The target is the NADH-dependent formate dehydrogenase delta subunit FdsD, from unclassified Porticoccaceae.

Target sequence: MPDSKRQRLVSQVNQIALNMSANGSEEMVADQVAQHLDKFWAPPMKDLITEQPGNEDIGLTSIGQMAVGNLLKILEKKQT

Starting minibinder sequence: DLLVKDPNTNHLAMINGFESYEEYAVTLFHKDKDGRAIPIFSKRDLKSEKEAIKAAEKELKKLGIKKVYLEVQAFD

Co-folded model of the target and the binder:
């Protein structure tokens, strides 16, 4: 099920953000998380976590939501 | 041996991937005294969770790191 796969990715984003939470401000951490996802997540994972960013923020923390938004911007730049 | 379940270790290994696509990556982090997670090794395009674990263990032995907290978030 796509929702269960996305929920696992949401959990991973939140854990990554927690692991980096001491690195700086919320904005800086969200940027670092987005850079990590872009570099090291497989393309299907990146596509899945960014498909519906606005309506399915259940489980994403504030930093996690910002990181997914930042990742979407990175992916959109690569398309141009 | 090297992989522990104690989150209070100074090093963290994160494994992510999709099993159905045979696409895994592993990242090792050093947690400094301020709690910052600093990446010290990464490898991508690994075929399985086992291969990602082996890559992490090889690097840990090379670096002389005896304990790492392992997080596995792999999907089928």
């Amino acid at each position: 099920m796509p929702d269960s796969k996305r929920q696992r990715l949401v959990s991973q984003v939140n854990q990554i953000a927690l692991n980096m939470s001491a690195n700086g401000s919320e904005e800086m951490v969200a940027d670092q998380v987005a850079q990590h996802l872009d570099k090291f997540w497989a393309p299907p994972m990146k596509d899945l976590i960014t498909e519906q960013p606005g309506n399915e923020d259940i489980g994403l923390t504030s930093i996690g939501q910002m990181a997914v938004g930042n990742l979407l911007k990175i992916l959109e730049k690569k398309q141009t | 041996d090297l992989l522990v379940k104690d989150p209070n270790t100074n090093h963290l290994a994160m494994i992510n991937g999709f099993e159905s696509y045979e696409e895994y990556a592993v990242t090792l982090f050093h947690k400094d005294k301020d709690g910052r997670a600093i990446p010290i090794f990464s490898k991508r395009d690994l075929k399985s969770e086992k291969e990602a674990i082996k890559a992490a263990e090889k690097e840990l032995k090379k670096l002389g790191i005896k304990k790492v907290y392992l997080e596995v978030q792999a999907f089928d």

Every structure and every effect on binding described here is computed, not measured.

We begin with Ala37Asn, in the binder's third strand, which comes out about level with the starting design in the prediction. Alanine rests against the target's Met20 and makes a backbone hydrogen bond to its Asn23. Asparagine keeps that bond but trades the Met20 contact for a hydrogen bond to the backbone of target Asn19. Even with new contacts elsewhere, to the target's Gln12 and Lys5, there is no net gain, so the start remains our working design.

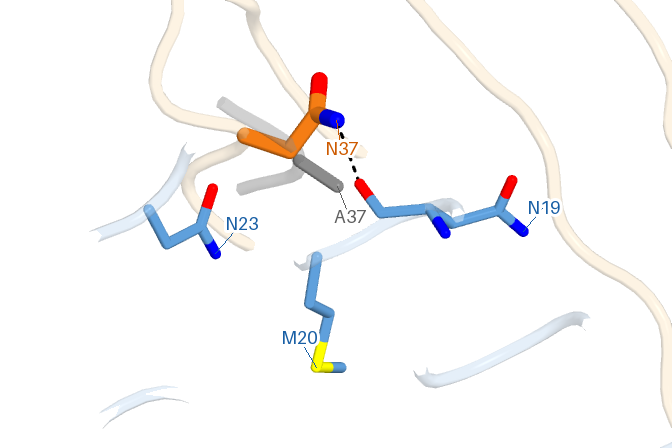
Ala37Asn is shown with the old side chain in gray, the new one in orange, and the target's Asn19, Met20 and Asn23 in blue. Only one of the repeated predictions is pictured each time, with dashes for its possible hydrogen bonds; the description keeps to bonds found in a majority of the models.

Tyr21Ser, in a binder loop, comes out behind in the prediction. The tyrosine lies against the target's Pro44, and with serine the binder has no reliably predicted placement. Aromatic rings pair well with proline, and a small polar side chain probably cannot supply that surface.

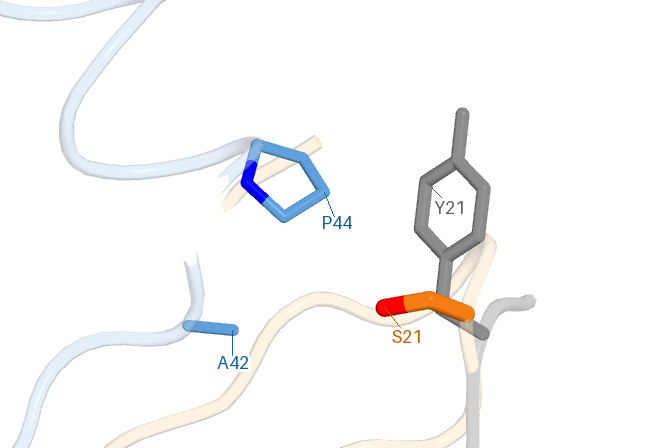
The Tyr21Ser variant is laid onto the earlier design's pose, beside the target's Ala42 and Pro44.

In the first strand, Met14Val also falls behind. Methionine reaches both Ile16 and His36 of the target, whereas the valine variant gives no trustworthy picture of the complex. We can only infer that a short, branched side chain fails to span those two helical residues.

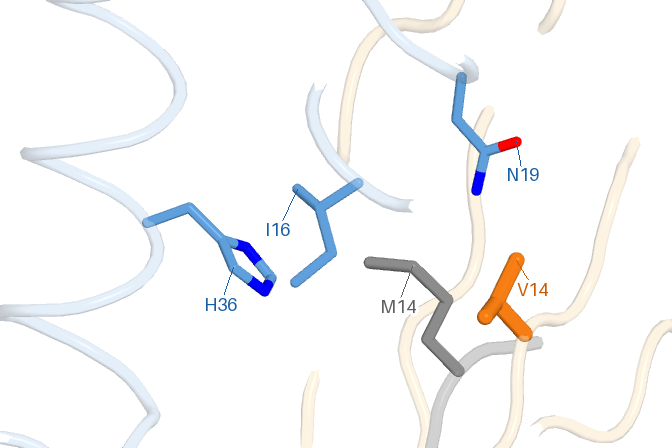
Met14Val is shown with the target's Ile16, Asn19 and His36.

Met14Gln, at the same position, comes out behind the working design. Again the docking is too uncertain to tell us what becomes of the contacts with target Ile16 and His36. Glutamine has roughly methionine's reach but a polar tip, so the two replacements together suggest that both length and hydrophobic character matter here.

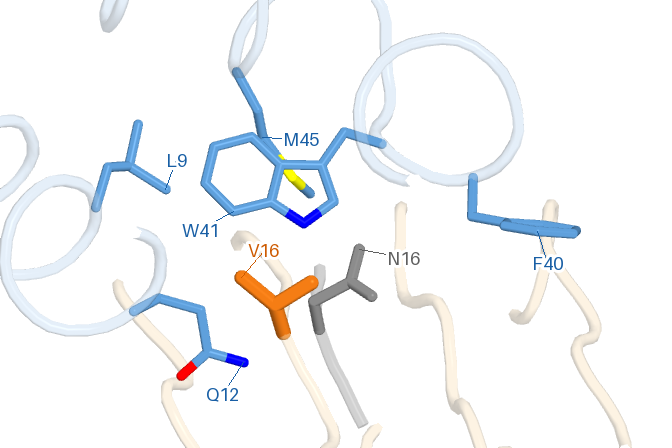
Met14Gln appears among the target's Gln12, Gln15, Ile16, Asn19 and His36.

Further along that strand, Asn16Val lands behind in the prediction. Asparagine hydrogen-bonds to the backbone of the target's Phe40 and leans on its Trp41. Valine's side chain cannot make that bond, which is a plausible cause, although the variant's own contacts cannot be read with confidence.

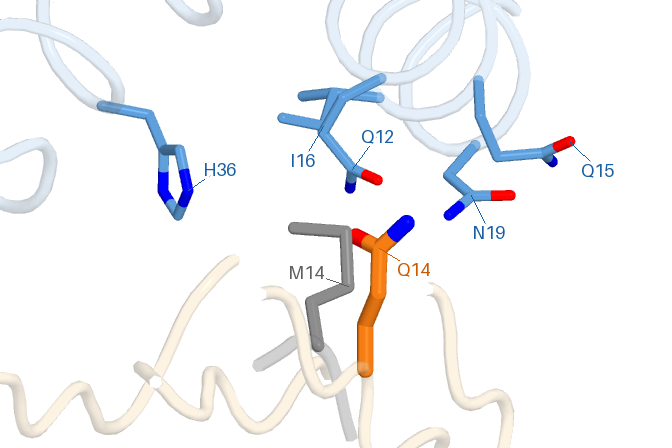
Asn16Val is shown with target residues including Phe40, Trp41 and Met45.

With Glu71Arg, in the fourth strand, the prediction puts the variant behind. Glutamate hydrogen-bonds to the target's Gln15 and Asn19, and with arginine no dependable arrangement of the two proteins emerges. The longer side chain or the reversed charge may suit this spot poorly, and we cannot assume that lost hydrogen bonds are the reason.

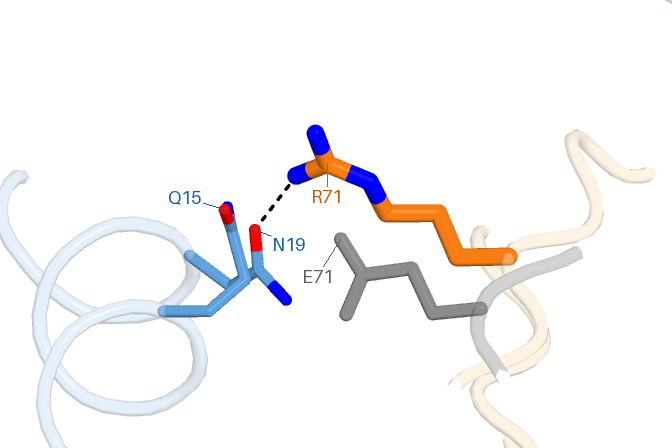
Glu71Arg is drawn beside the target's Gln15 and Asn19.

Back in the third strand, Ala37Leu comes out behind. Alanine fits against the target's Met20 while bonding through the backbone to its Asn23, but the leucine variant cannot be placed with any certainty. The contacts leave this result unexplained, and the working design is still the starting sequence.

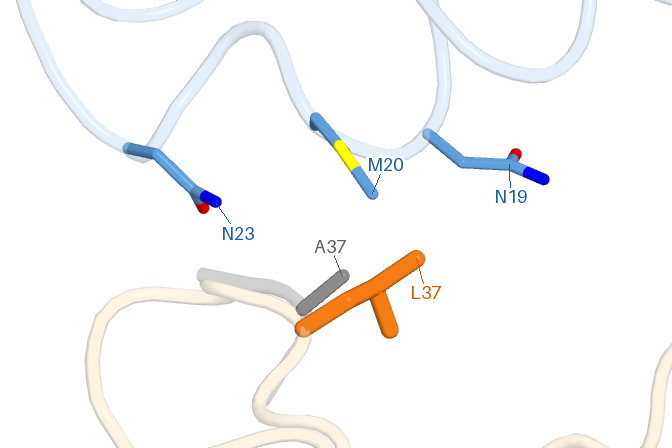
Ala37Leu is shown near the target's Asn19, Met20 and Asn23.

Glu23Ser, in the second strand, comes out far ahead in the prediction. Glutamate lies against the target's Ala42, while serine only grazes it, so the gain does not seem to come from a new contact at this position. Perhaps a long, charged side chain is costly beside this nonpolar part of the target's loop, and trimming it lets neighboring residues settle. Ser23 goes into the working design.

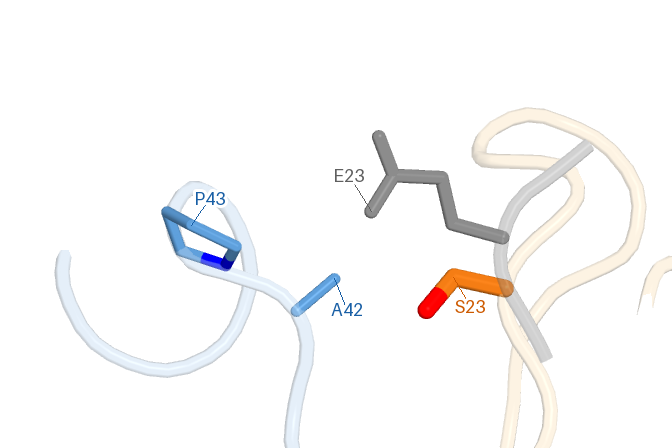
Glu23Ser is drawn with the target's Ala42 and Pro43.

On the same strand, Thr27Val moves ahead of that new working design. Threonine at this stage makes only glancing contact with the target's His36 and Phe40, and valine sits against both. The two side chains have nearly the same shape, with a methyl group replacing a hydroxyl, so the likely benefit is a more nonpolar surface facing the two rings. We carry Val27 forward along with Ser23.

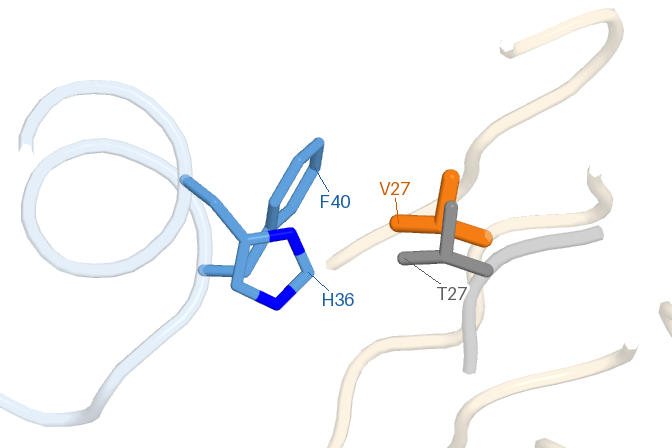
Thr27Val is shown with the target's His36 and Phe40.

Now Ala37Leu returns on this updated background, and it comes out about even. Alanine here offers only the backbone hydrogen bond to target Asn23. Leucine keeps it and adds contact with the target's Asn19 and Met20, but the salt bridge between binder Asp76 and target Arg8 disappears, perhaps offsetting the gain. We keep alanine. Notice that the same replacement fell behind earlier, so its predicted effect depends on the rest of the binder.

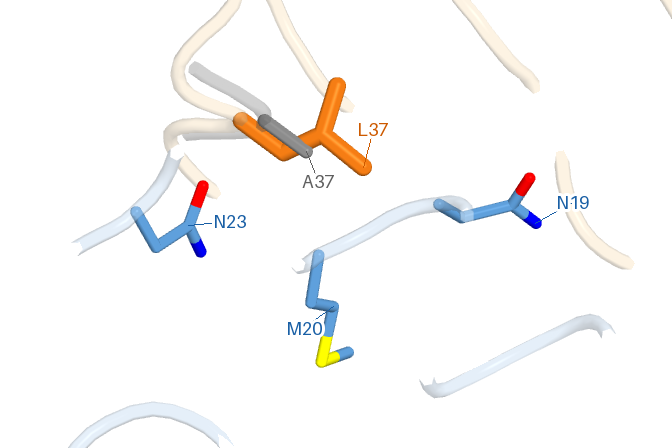
Ala37Leu is drawn again with the target's Asn19, Met20 and Asn23.

Tyr21Gln comes out far behind in the prediction. In the working design, this loop tyrosine now covers the target's Ala42, Pro43 and Pro44, and glutamine retains only Pro44. At target Arg8, a contact from binder Phe75 appears and the salt bridge from binder Asp76 is lost. Taken with the serine variant, this suggests that the proline-rich patch favors a broad ring over a polar side chain, short or long.

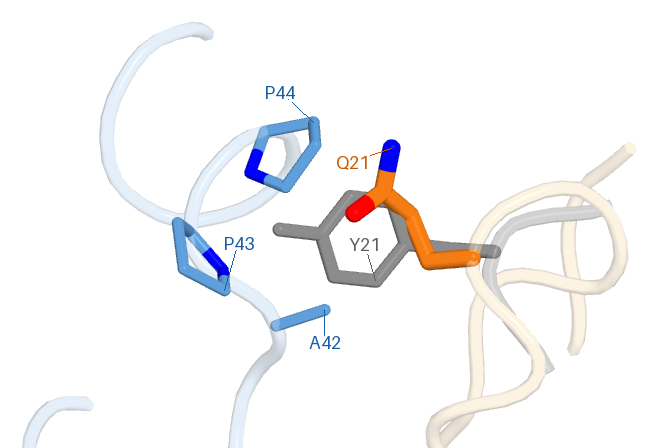
Tyr21Gln appears beside the target's Ala42, Pro43 and Pro44.

In the fourth strand, Ala74Ser ends up behind the working design. Alanine just brushes the target's Gln12. Serine gains a backbone hydrogen bond to target Arg8, which binder Phe75 now touches too. However, the binder's first strand loses three interactions: Met14 with target Asn19, Asn16 with target His36, and Phe18 with target Ala42. The binder may be shifting toward Arg8 at that strand's expense.

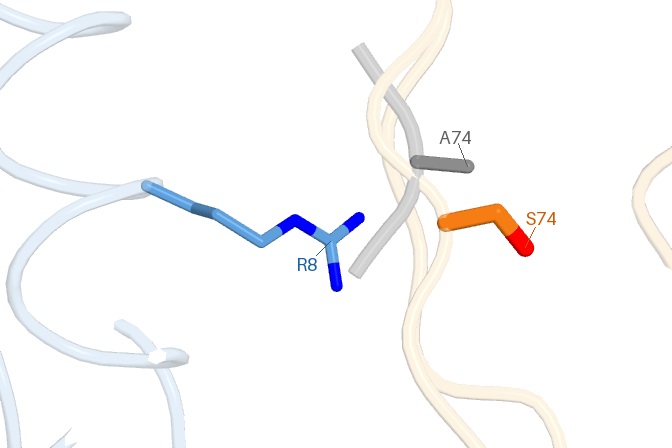
Ala74Ser is shown with the target's Arg8.

For Leu12Val, in the first strand, the prediction places the variant far behind. Leucine reaches the target's Asn19, while the shorter valine holds no consistent contact. Along the strand, binder Asn16 loses its hydrogen bond to target His36 and its contact with Trp41, and binder Phe18 leaves target Ala42. A new contact between binder Phe75 and target Arg8 does not compensate. Leucine's reach seems to help seat the whole strand.

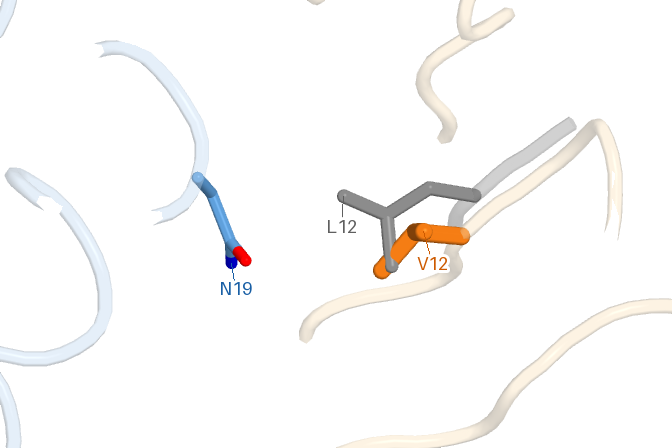
Leu12Val is drawn next to the target's Asn19.

Gln73Phe, in the fourth strand, comes out ahead in the prediction. Glutamine meets only the target's Gln12, but phenylalanine spreads across Gln12, Gln15 and Ile16 on that helix. Binder Met14 also gains contact with target His36, and binder Ala74 makes a backbone hydrogen bond to target Gln12, although the salt bridge to target Arg8 goes. The ring's wider nonpolar coverage probably outweighs that loss, and Phe73 joins the working design.

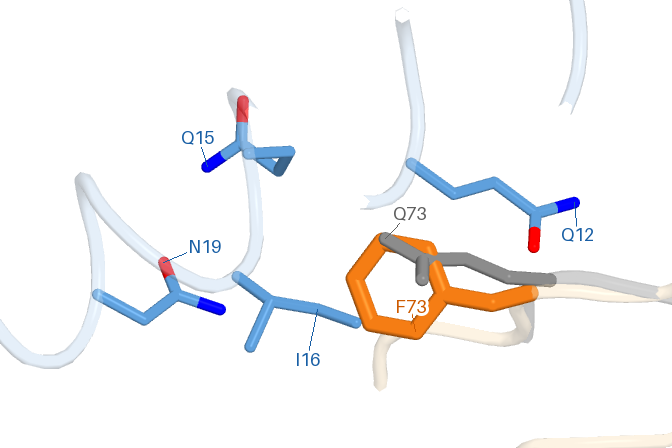
Gln73Phe is shown with the target's Gln12, Gln15, Ile16 and Asn19.

Nearby, Glu71Leu finishes roughly level. Glutamate's hydrogen bonds to the target's Gln15 and Asn19 give way to leucine resting against Asn19, and binder Leu12 loses its own contact with that residue. Those bonds therefore look dispensable, at least with Phe73 present. The earlier arginine result may reflect size, charge or the different background. Glutamate stays.

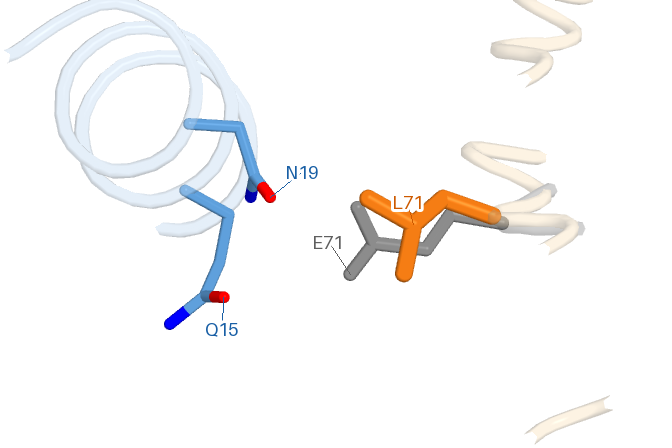
Glu71Leu appears beside the target's Gln15 and Asn19.

Phe29Ala, in the second strand, drops far behind in the prediction. The phenylalanine ring lies against the target's Met20, a favorable kind of pairing, and alanine makes no lasting contact. The binder's Met14 and Phe73 both lose target Ile16 as well, and its Tyr21 loses target Ala42. The ring thus appears to support packing well beyond its immediate partner.

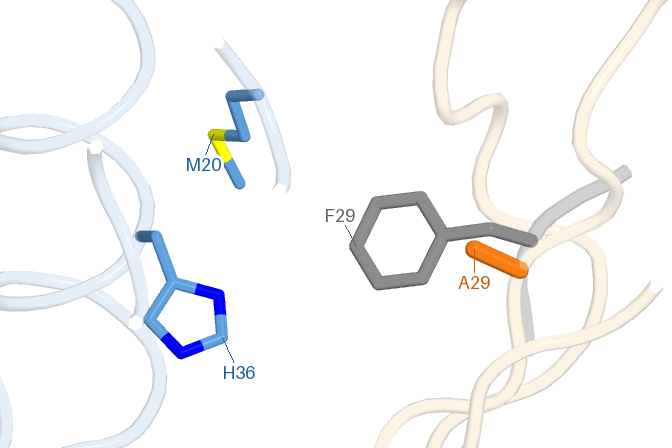
Phe29Ala is drawn with the target's Met20 and His36.

Asp34Asn, in a binder loop, comes out neither clearly ahead nor behind. Both side chains only skim the target's Ala22, so the charge probably matters little at this edge of the interface. The working design keeps aspartate.

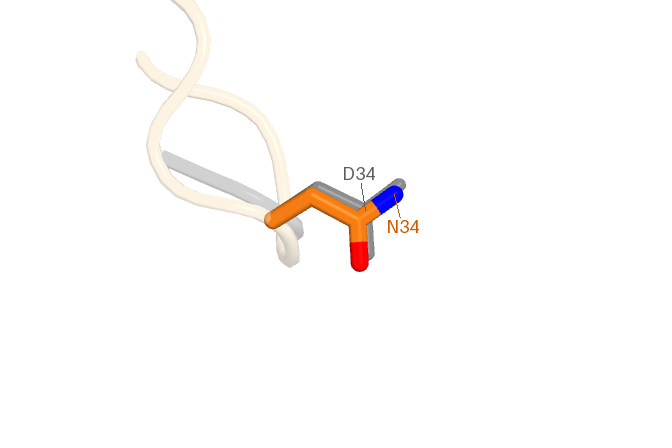
Asp34Asn is shown with no target residue close enough to be drawn.

The best design overall combines Glu23Ser, Thr27Val and Gln73Phe, and it comes out far ahead of the start in the prediction, with a confidently modelled interface.

Final sequence: DLLVKDPNTNHLAMINGFESYESYAVVLFHKDKDGRAIPIFSKRDLKSEKEAIKAAEKELKKLGIKKVYLEVFAFD

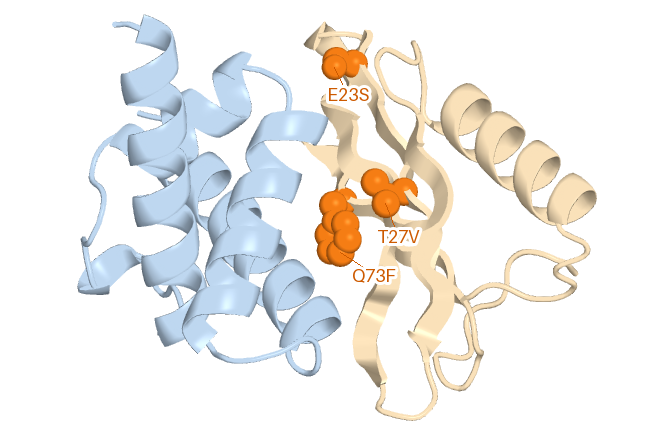
The whole final complex shows the target in pale blue and the binder in pale orange, with the side chains that differ from the start as orange spheres.

So what does this target want from a binder? The predictions favor strands that lay hydrophobic side chains of sufficient reach against its helices. On the binder, that means Leu12 against target Asn19, Met14 spanning target Ile16 and His36, Val27 against target His36 and Phe40, Phe29 on target Met20, and Phe73 across target Gln12, Gln15 and Ile16. Around the target's stretch from Ala42 to Pro44, they favor an aromatic ring at binder position 21 and a small, uncharged residue at 23. They also prefer asparagine to valine at binder position 16, where the final design hydrogen-bonds to target His36.

Other binder positions allow more freedom: 34 takes aspartate or asparagine, 71 takes glutamate or leucine, and 37 tolerates asparagine or leucine in particular backgrounds without gaining from either. The predictions argue against shortening the binder's side chains at 12, 14, 21 or 29, and against glutamine at 14 or 21, glutamate at 23, arginine at 71 and serine at 74. Above all, they favor added contact that leaves the binder's first strand seated on the target.